# Swapping side chains on a minibinder for a rhodanese domain

The target was a rhodanese domain-containing protein from Sphingomonas pokkalii, possibly just one domain of it.

Target sequence: MLTLHNVLRLASEYFRPRARPVEELSIEEARLRLEQQGALVFDCNLAEDYARRHLPGARHVGIDPPSRAQLPADRGAVLIFYCSARFCLSSHMAAREAVRLGYHRVCVMPDGIRSWAAAGFPLWRVEEAETADMAVS

The starting design was an 84-residue minibinder with two helices.

Starting sequence: RSPRPDYYELRRLYKELYREQRRLYYALEAIEDALSSENSSDSSDSSSSASAYKDRLYYKIYQYNYILYRLYEYYREYRRLLER

This is the structural model for those sequences.
Amino acid sequence: MLTLHNVLRLASEYFRPRARPVEELSIEEARLRLEQQGALVFDCNLAEDYARRHLPGARHVGIDPPSRAQLPADRGAVLIFYCSARFCLSSHMAAREAVRLGYHRVCVMPDGIRSWAAAGFPLWRVEEAETADMAVS
Amino acid sequence: RSPRPDYYELRRLYKELYREQRRLYYALEAIEDALSSENSSDSSDSSSSASAYKDRLYYKIYQYNYILYRLYEYYREYRRLLER
Repeated sequence: MLTLHNVLRLASEYFRPRARPVEELSIEEARLRLEQQGALVFDCNLAEDYARRHLPGARHVGIDPPSRAQLPADRGAVLIFYCSARFCLSSHMAAREAVRLGYHRVCVMPDGIRSWAAAGFPLWRVEEAETADMAVS
Repeated sequence: RSPRPDYYELRRLYKELYREQRRLYYALEAIEDALSSENSSDSSDSSSSASAYKDRLYYKIYQYNYILYRLYEYYREYRRLLER
């Protein structure tokens, strides 16, 4: 059974990670790109988190590297990746992979869904969907 | 060299570490809610203690990010090798 100790040992190699520069958007900038430029938004959270809430229209990438099948055919499309909160890396790693796959207008929203929710911006939420289903007494 | 036979165990651990990091994010969210409430009270010393705890949570999240980054790159490379 692998332990946290063994994972730390595997991570102790001399390689220093280098993220390629990817445009970082504030939540306000991301909202404008979604509303005015037809940007596509990708949720890089766990499947259970996505199922509870996500940005309206977000496509689920999850915590693994995205594949071409999950991304649009148009390599010029504006892509925005987000995850939970600042310092969560899955959105940055997914954006890095999208650049490697040939996409030219790749962005991250580093403040994540937590800041989006705190600002009162629209969210899809399972509680609201379940409330609508239970409209019958 | 071929990927190691412990791939599925590493997958399980990766997801568990990610869930633990999510738990830390929820704890941070709760602390920030409490600090907002406390601004309407006269307890400034508890604000300092909560700020220190918040800093420890950020440090833990940062430590987990390093491990998760390394595992993410491992899975990307592993998947690349499997694609023939």

The target's site combined nonpolar side chains (Leu46, Ile63, Pro65, Phe87, Met93) with acidic ones (Glu48, Asp49, Asp64, Glu97) and arginines. All structures here were computed, so every binding effect is a prediction rather than a measurement.

## Round 1

Leu28→Tyr with Leu71→Phe rendered the binder much less sticky in the prediction. Neither leucine had touched the target steadily, and the variant could not be placed with confidence. The contacts did not explain the loss.

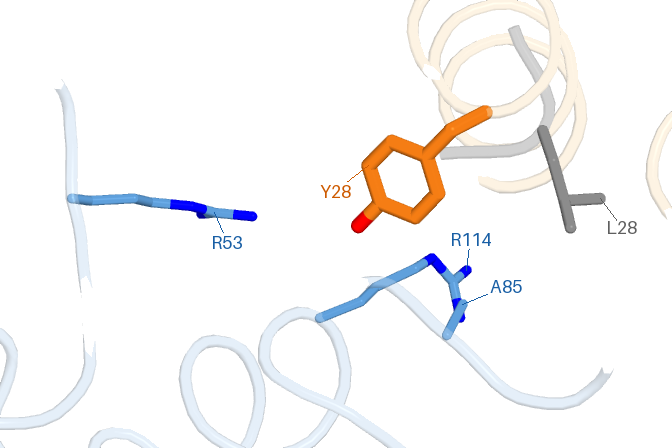
Leu28→Tyr overlaid on the earlier pose near target Arg53, Ala85 and Arg114, with the old side chain gray, the new orange and target residues blue. In every panel, a dashed line is a polar contact in that particular model; only those that persist from model to model count as bonds in the text.

## Round 2

With Tyr18→Met and Arg19→Gln, predicted binding came out far weaker. On helix 1, Tyr18 had rested against target Leu46, Ile63 and Cys88 and hydrogen-bonded to Ser90, while Arg19 had lain on Leu46 and paired with Glu48. No reliable pose emerged, perhaps because both the ring and the charge were gone.

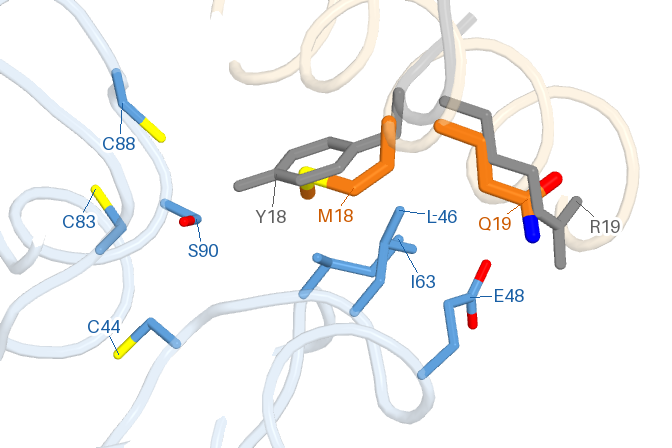
Tyr18→Met and Arg19→Gln overlaid on the earlier pose near target Leu46, Glu48, Ile63 and Ser90.

## Round 3

Tyr72→Phe and Arg76→Ala left a stronger predicted binder. On helix 2, Phe72 kept the tyrosine's contacts with target Asp64, Pro65 and Met93, trading Ile63 for Glu97. Ala76 still touched Pro65 but shed the arginine's salt bridge to Glu97 and its likely repulsion from target Arg100. In the shifted pose, binder Arg80 took over that bridge and Tyr75 reached Pro65. Both swaps were kept.

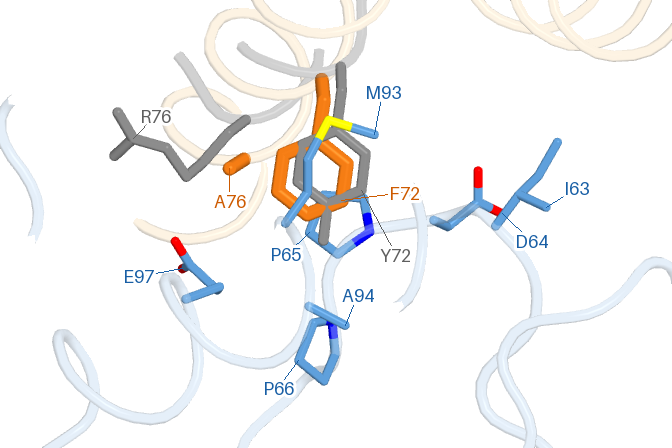
Tyr72→Phe and Arg76→Ala near target Asp64, Pro65, Met93 and Glu97.

## Round 4

The Arg19→Trp, Phe72→Gly variant was predicted to perform far worse than the best design so far. It gave up the salt bridge to target Glu48 and the ring over Pro65 and Met93, and found no dependable pose. Glycine may also have loosened helix 2.

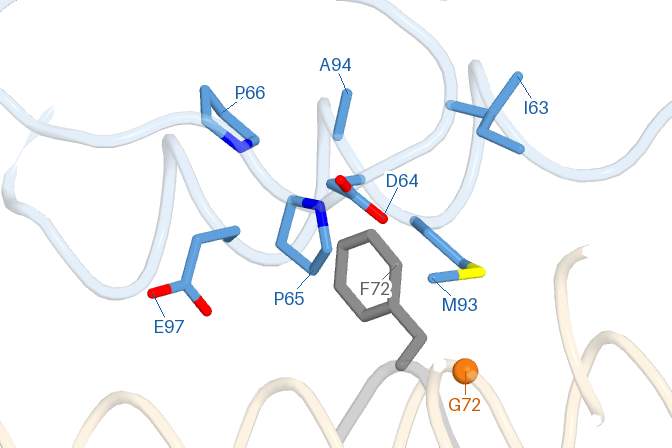
Phe72→Gly near target Asp64, Pro65, Met93 and Glu97.

## Round 5

Following Leu17→Met and Ala76→Trp, predicted affinity fell sharply. Leu17 had made no lasting target contact, while Ala76 had sat against target Pro65. Tryptophan may have crowded that spot, though the pose was too uncertain to tell.

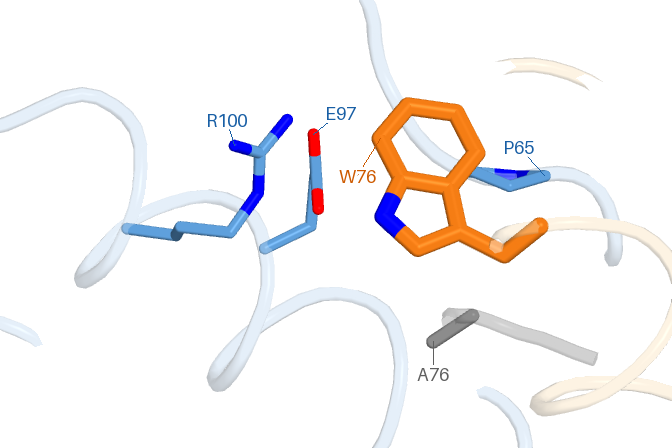
Ala76→Trp near target Pro65, Glu97 and Arg100.

## Round 6

After Tyr66→Gly and Tyr69→Ala, the modelled complex was about equally stable. Position 66 lost its packing against target Leu10, Ala11 and Tyr14, and position 69 moved from target Met93 to Tyr14 and Phe15. These helix 2 rings seemed dispensable, but the variant was not adopted.

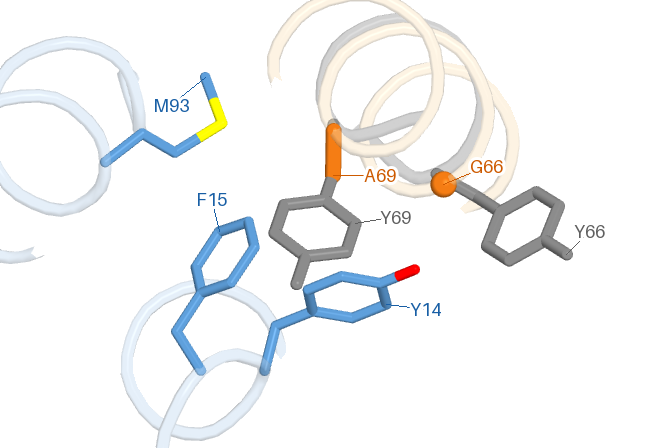
Tyr69→Ala and Tyr66→Gly near target Tyr14, Phe15 and Met93, with the old binder overlaid on the new pose.

## Round 7

Arg22→His with Tyr69→Ala made the binder stickier in the model. Arg22 had paired with target Asp49 and touched Phe87. His22 kept Phe87, added Cys88 and hydrogen-bonded to Ser84, as suits a compact polar ring. Ala69 only grazed Met93. The pose moved, bringing binder Gln21 and Asn65 to target Phe87 and binder Tyr62 to target Arg9. Both swaps were carried forward.

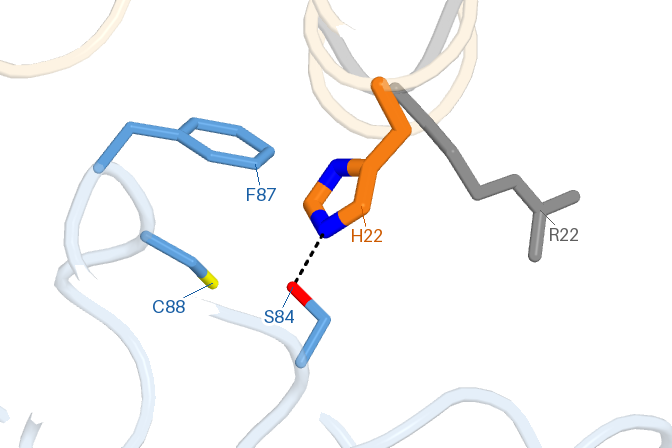
Arg22→His near target Ser84, Phe87 and Cys88, with the old binder overlaid on the new pose.

## Round 8

With Tyr62→Asp and Arg80→Asp, predicted binding came out weaker than for the best design so far. Position 62 let go of target Arg9. Arg80 had paired with target Glu97 while lying near Arg100; Asp80 paired with Arg100 but faced the like charge of Glu97, possibly a poorer trade.

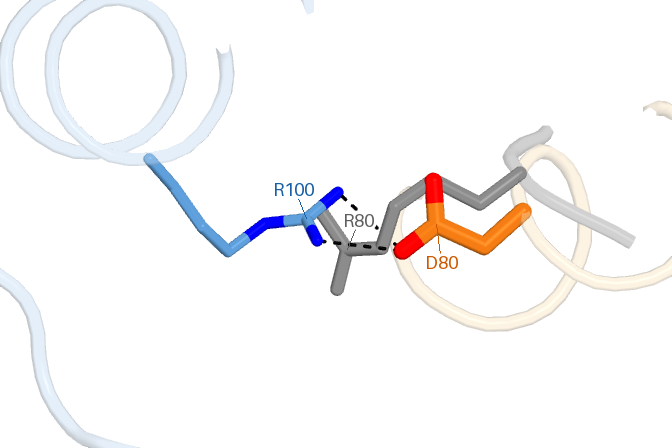
Arg80→Asp near target Arg100, with the old binder overlaid on the new pose.

## Round 9

Tyr25→Met and Leu68→His left a weaker predicted binder. Met25 lay against target Phe87 as the tyrosine had, and His68, like the leucine, only brushed Met93. Binder Tyr26 gained Phe87 and Tyr62 lost target Arg9. These small changes offered no clear cause.

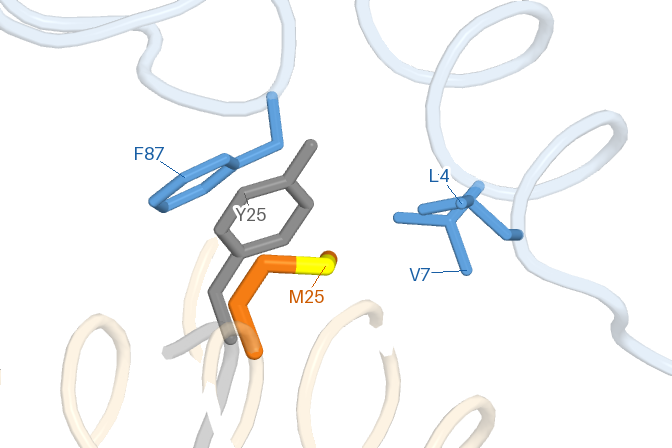
Tyr25→Met near target Leu4, Val7 and Phe87.

## Round 10

The Tyr62→Val, Ala76→Ile variant performed worse in the model. Val62 lacked the tyrosine's contact with target Arg9. Ile76 kept Pro65 and reached Glu97 as the pose shifted, but a greasy side chain was probably a poor partner for that carboxylate.

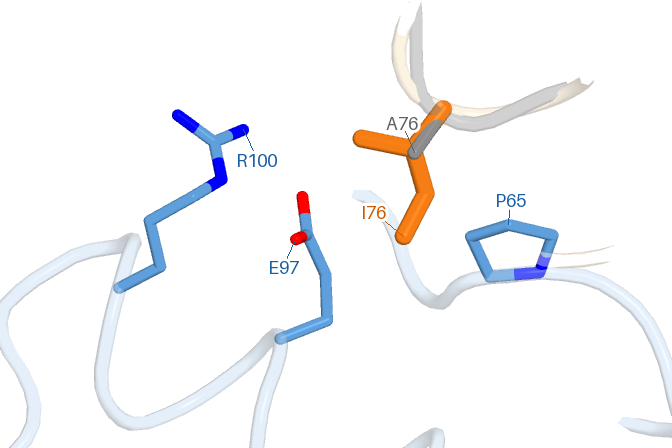
Ala76→Ile near target Pro65, Glu97 and Arg100, with the old binder overlaid on the new pose.

## Round 11

Following His22→Arg and Tyr59→Phe, predicted affinity decreased. The restored arginine left target Ser84, Phe87 and Cys88 to lie on Leu46 and form salt bridges with Glu48 and Asp49. Position 59 had no steady contact either way, which suggested that histidine suited position 22 better despite arginine's charge pairing.

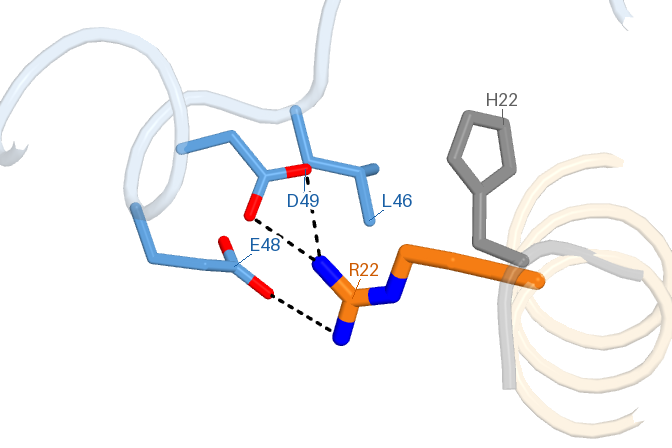
His22→Arg near target Leu46, Glu48 and Asp49, with the old binder overlaid on the new pose.

## Round 12

After Arg11→Glu and Tyr62→Arg, the modelled complex was less stable. Position 11 lost its salt bridge to target Asp64, although binder Lys15 stepped in, and position 62 lost target Arg9. Each swap introduced the same charge as the former partner, which may have contributed. Binder His22 also lost its hydrogen bond to target Ser84.

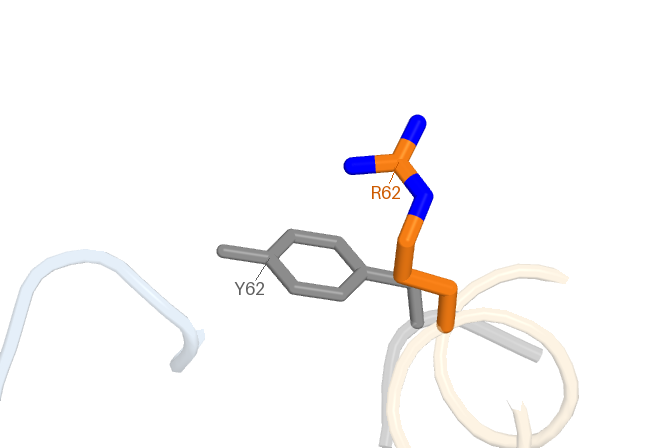
Tyr62→Arg with the old binder overlaid on the new pose and no target residue close enough to draw.

## Round 13

Phe72→Ala with Arg80→Ala rendered the binder far less sticky in the prediction. Ala72 still touched target Pro65 and Met93 but lost Asp64, and a methyl group covers much less surface than a ring. Ala80 gave up the bridge to Glu97. Either loss could have been responsible.

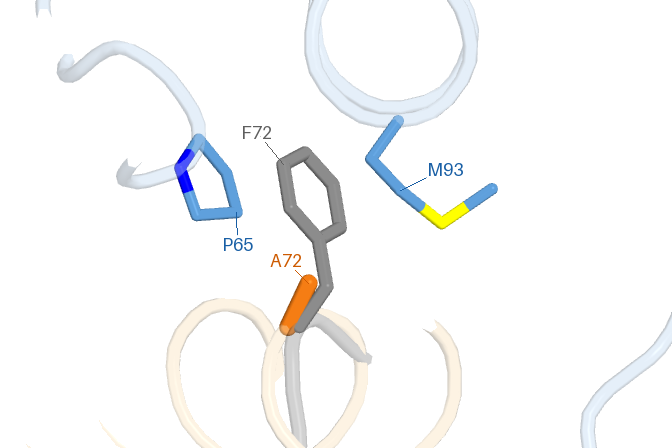
Phe72→Ala near target Pro65 and Met93, with the old binder overlaid on the new pose.

## Round 14

With Tyr18→Arg and Ala69→Ile, predicted binding came out about level with the best design so far. Arg18 kept target Ile63, lost Leu46 and Cys88, and hydrogen-bonded to Ser90. Ile69 skimmed target Phe15, Leu89 and Met93. Binder His22 and Tyr25 picked up Leu46 and Cys88, perhaps compensating. Neither swap was kept.

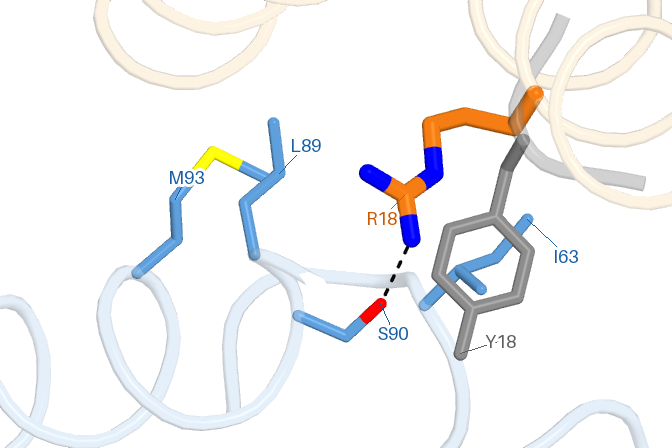
Tyr18→Arg near target Ile63, Leu89, Ser90 and Met93, with the old binder overlaid on the new pose.

## Round 15

Tyr25→Ile and Arg80→Asp left a weaker predicted binder. Ile25 kept target Phe87 and added Cys88, while Asp80 again paired with Arg100 beside the like-charged Glu97. In the shifted pose, binder Leu28 and Tyr58 met Phe87, but Asn65 lost its hydrogen bond to that residue's backbone. The recurrence cast suspicion on Asp80 without isolating it.

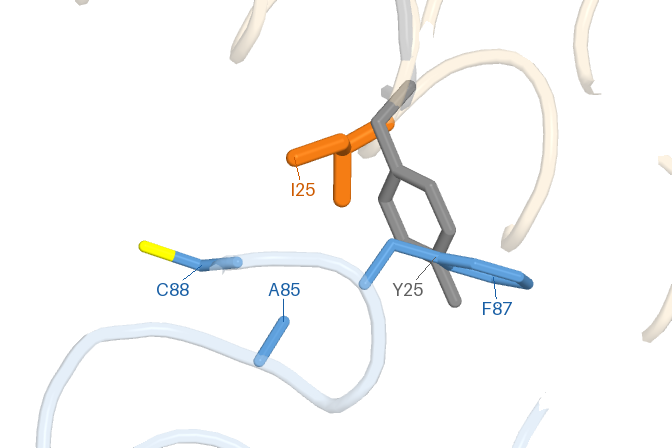
Tyr25→Ile near target Ala85, Phe87 and Cys88.

## Round 16

The Ala76→Asn, Arg79→Val variant was predicted to perform far worse. Asn76 kept target Pro65 and gained a hydrogen bond to Glu97. Arg79 had hydrogen-bonded to the backbone of target Pro65 and Pro66 and leaned on Ser67, whereas Val79 made no steady contact. Losing that long donor plausibly outweighed the new bond.

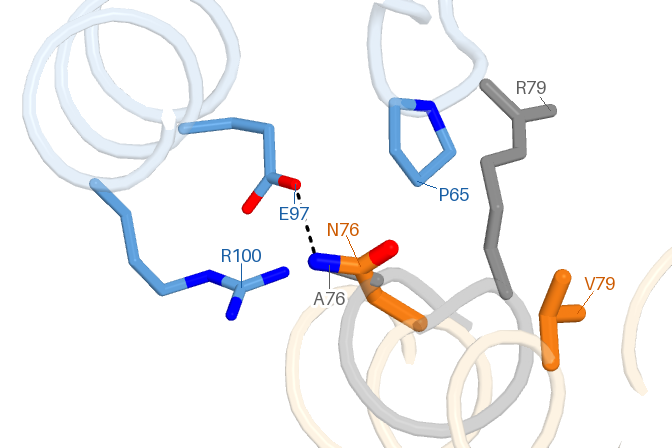
Ala76→Asn and Arg79→Val near target Pro65, Glu97 and Arg100, with the old binder overlaid on the new pose.

## Round 17

Following Glu29→Tyr and Tyr58→Ile, predicted affinity increased. On helix 1, Glu29 had formed a salt bridge with target Arg114. Tyr29 instead packed against Arg114 and Phe87 and hydrogen-bonded to Ser84, plausibly putting both ring and hydroxyl to use. Ile58 lost only a faint touch on target His5. As the pose shifted, binder Lys15 replaced Arg11 at target Asp64, and His22 met Leu46 and Asp49. Both swaps were kept.

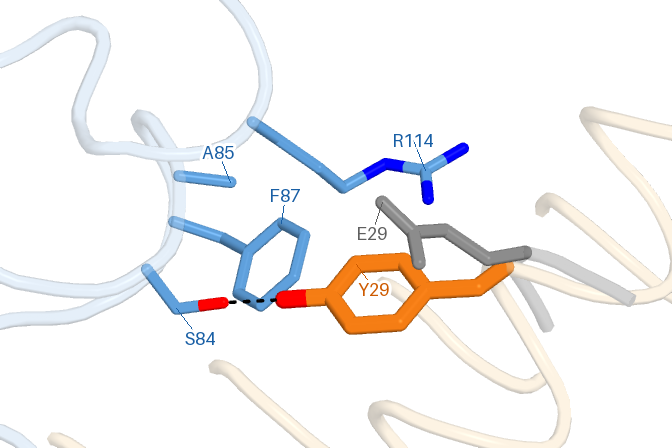
Glu29→Tyr near target Ser84, Phe87 and Arg114, with the old binder overlaid on the new pose.

## Round 18

After Ala34→Gly and Tyr62→Asp, the modelled complex was about as stable as before. Position 34 had no steady contact either way. Asp62 gave up the tyrosine's packing on target Phe87, which seemed expendable in this pose. The swaps were not adopted.

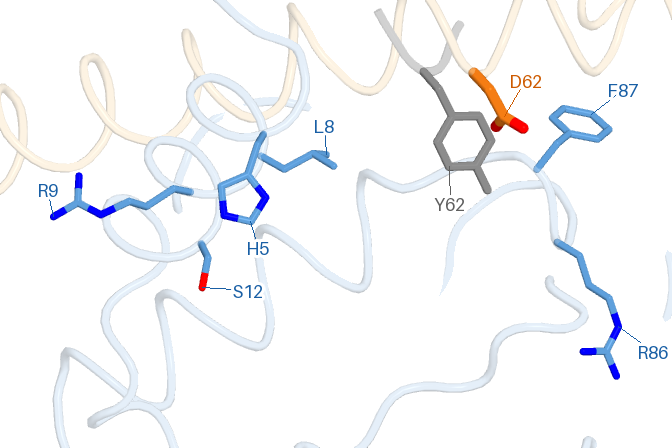
Tyr62→Asp near target Arg9, Arg86 and Phe87.

## The best design

The round 17 design was the best overall, with a confidently modelled interface and far stronger predicted binding than the start. It carried Arg22→His, Glu29→Tyr, Tyr58→Ile, Tyr69→Ala, Tyr72→Phe and Arg76→Ala.

Final sequence: RSPRPDYYELRRLYKELYREQHRLYYALYAIEDALSSENSSDSSDSSSSASAYKDRLIYKIYQYNYILARLFEYYAEYRRLLER

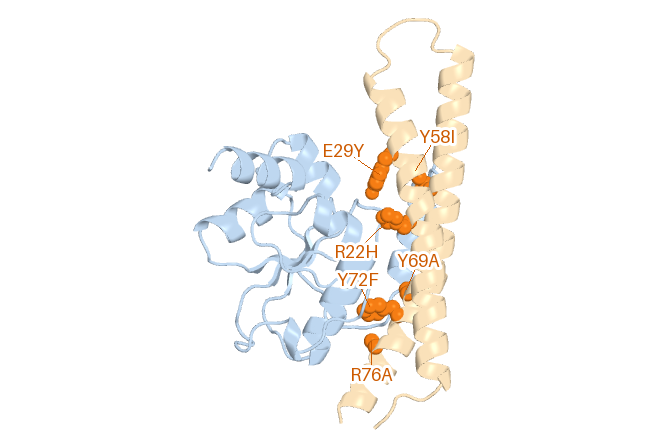
The final complex, with the target pale blue, the binder pale orange and side chains that differ from the start as orange spheres.

## What this target wants

Swaps came in pairs, so preferences at single positions remain inferences. On helix 1, the predictions favored tyrosines at 25 and 29 around target Phe87 and Ser84, and histidine at 22 near Leu46 and Asp49. They also favored positive charges facing target Glu48 (Arg19) and Asp64 (Arg11 or Lys15). Binder Tyr14 and Tyr18 covered target Ile63, though arginine was tolerated at 18.

On helix 2, the predictions favored phenylalanine at 72 over target Pro65 and Met93, with a small alanine at 76. Binder Asn65 and Arg79 supplied hydrogen bonds to the target's backbone, and Arg80 paired with Glu97. Position 69 accepted varied side chains.

The changes to avoid, judging by the predictions, were shrinking Phe72, enlarging Ala76, replacing Arg19 or Arg79, and putting an acid at 80. Extra salt bridges or contacts did not by themselves ensure stronger predicted binding.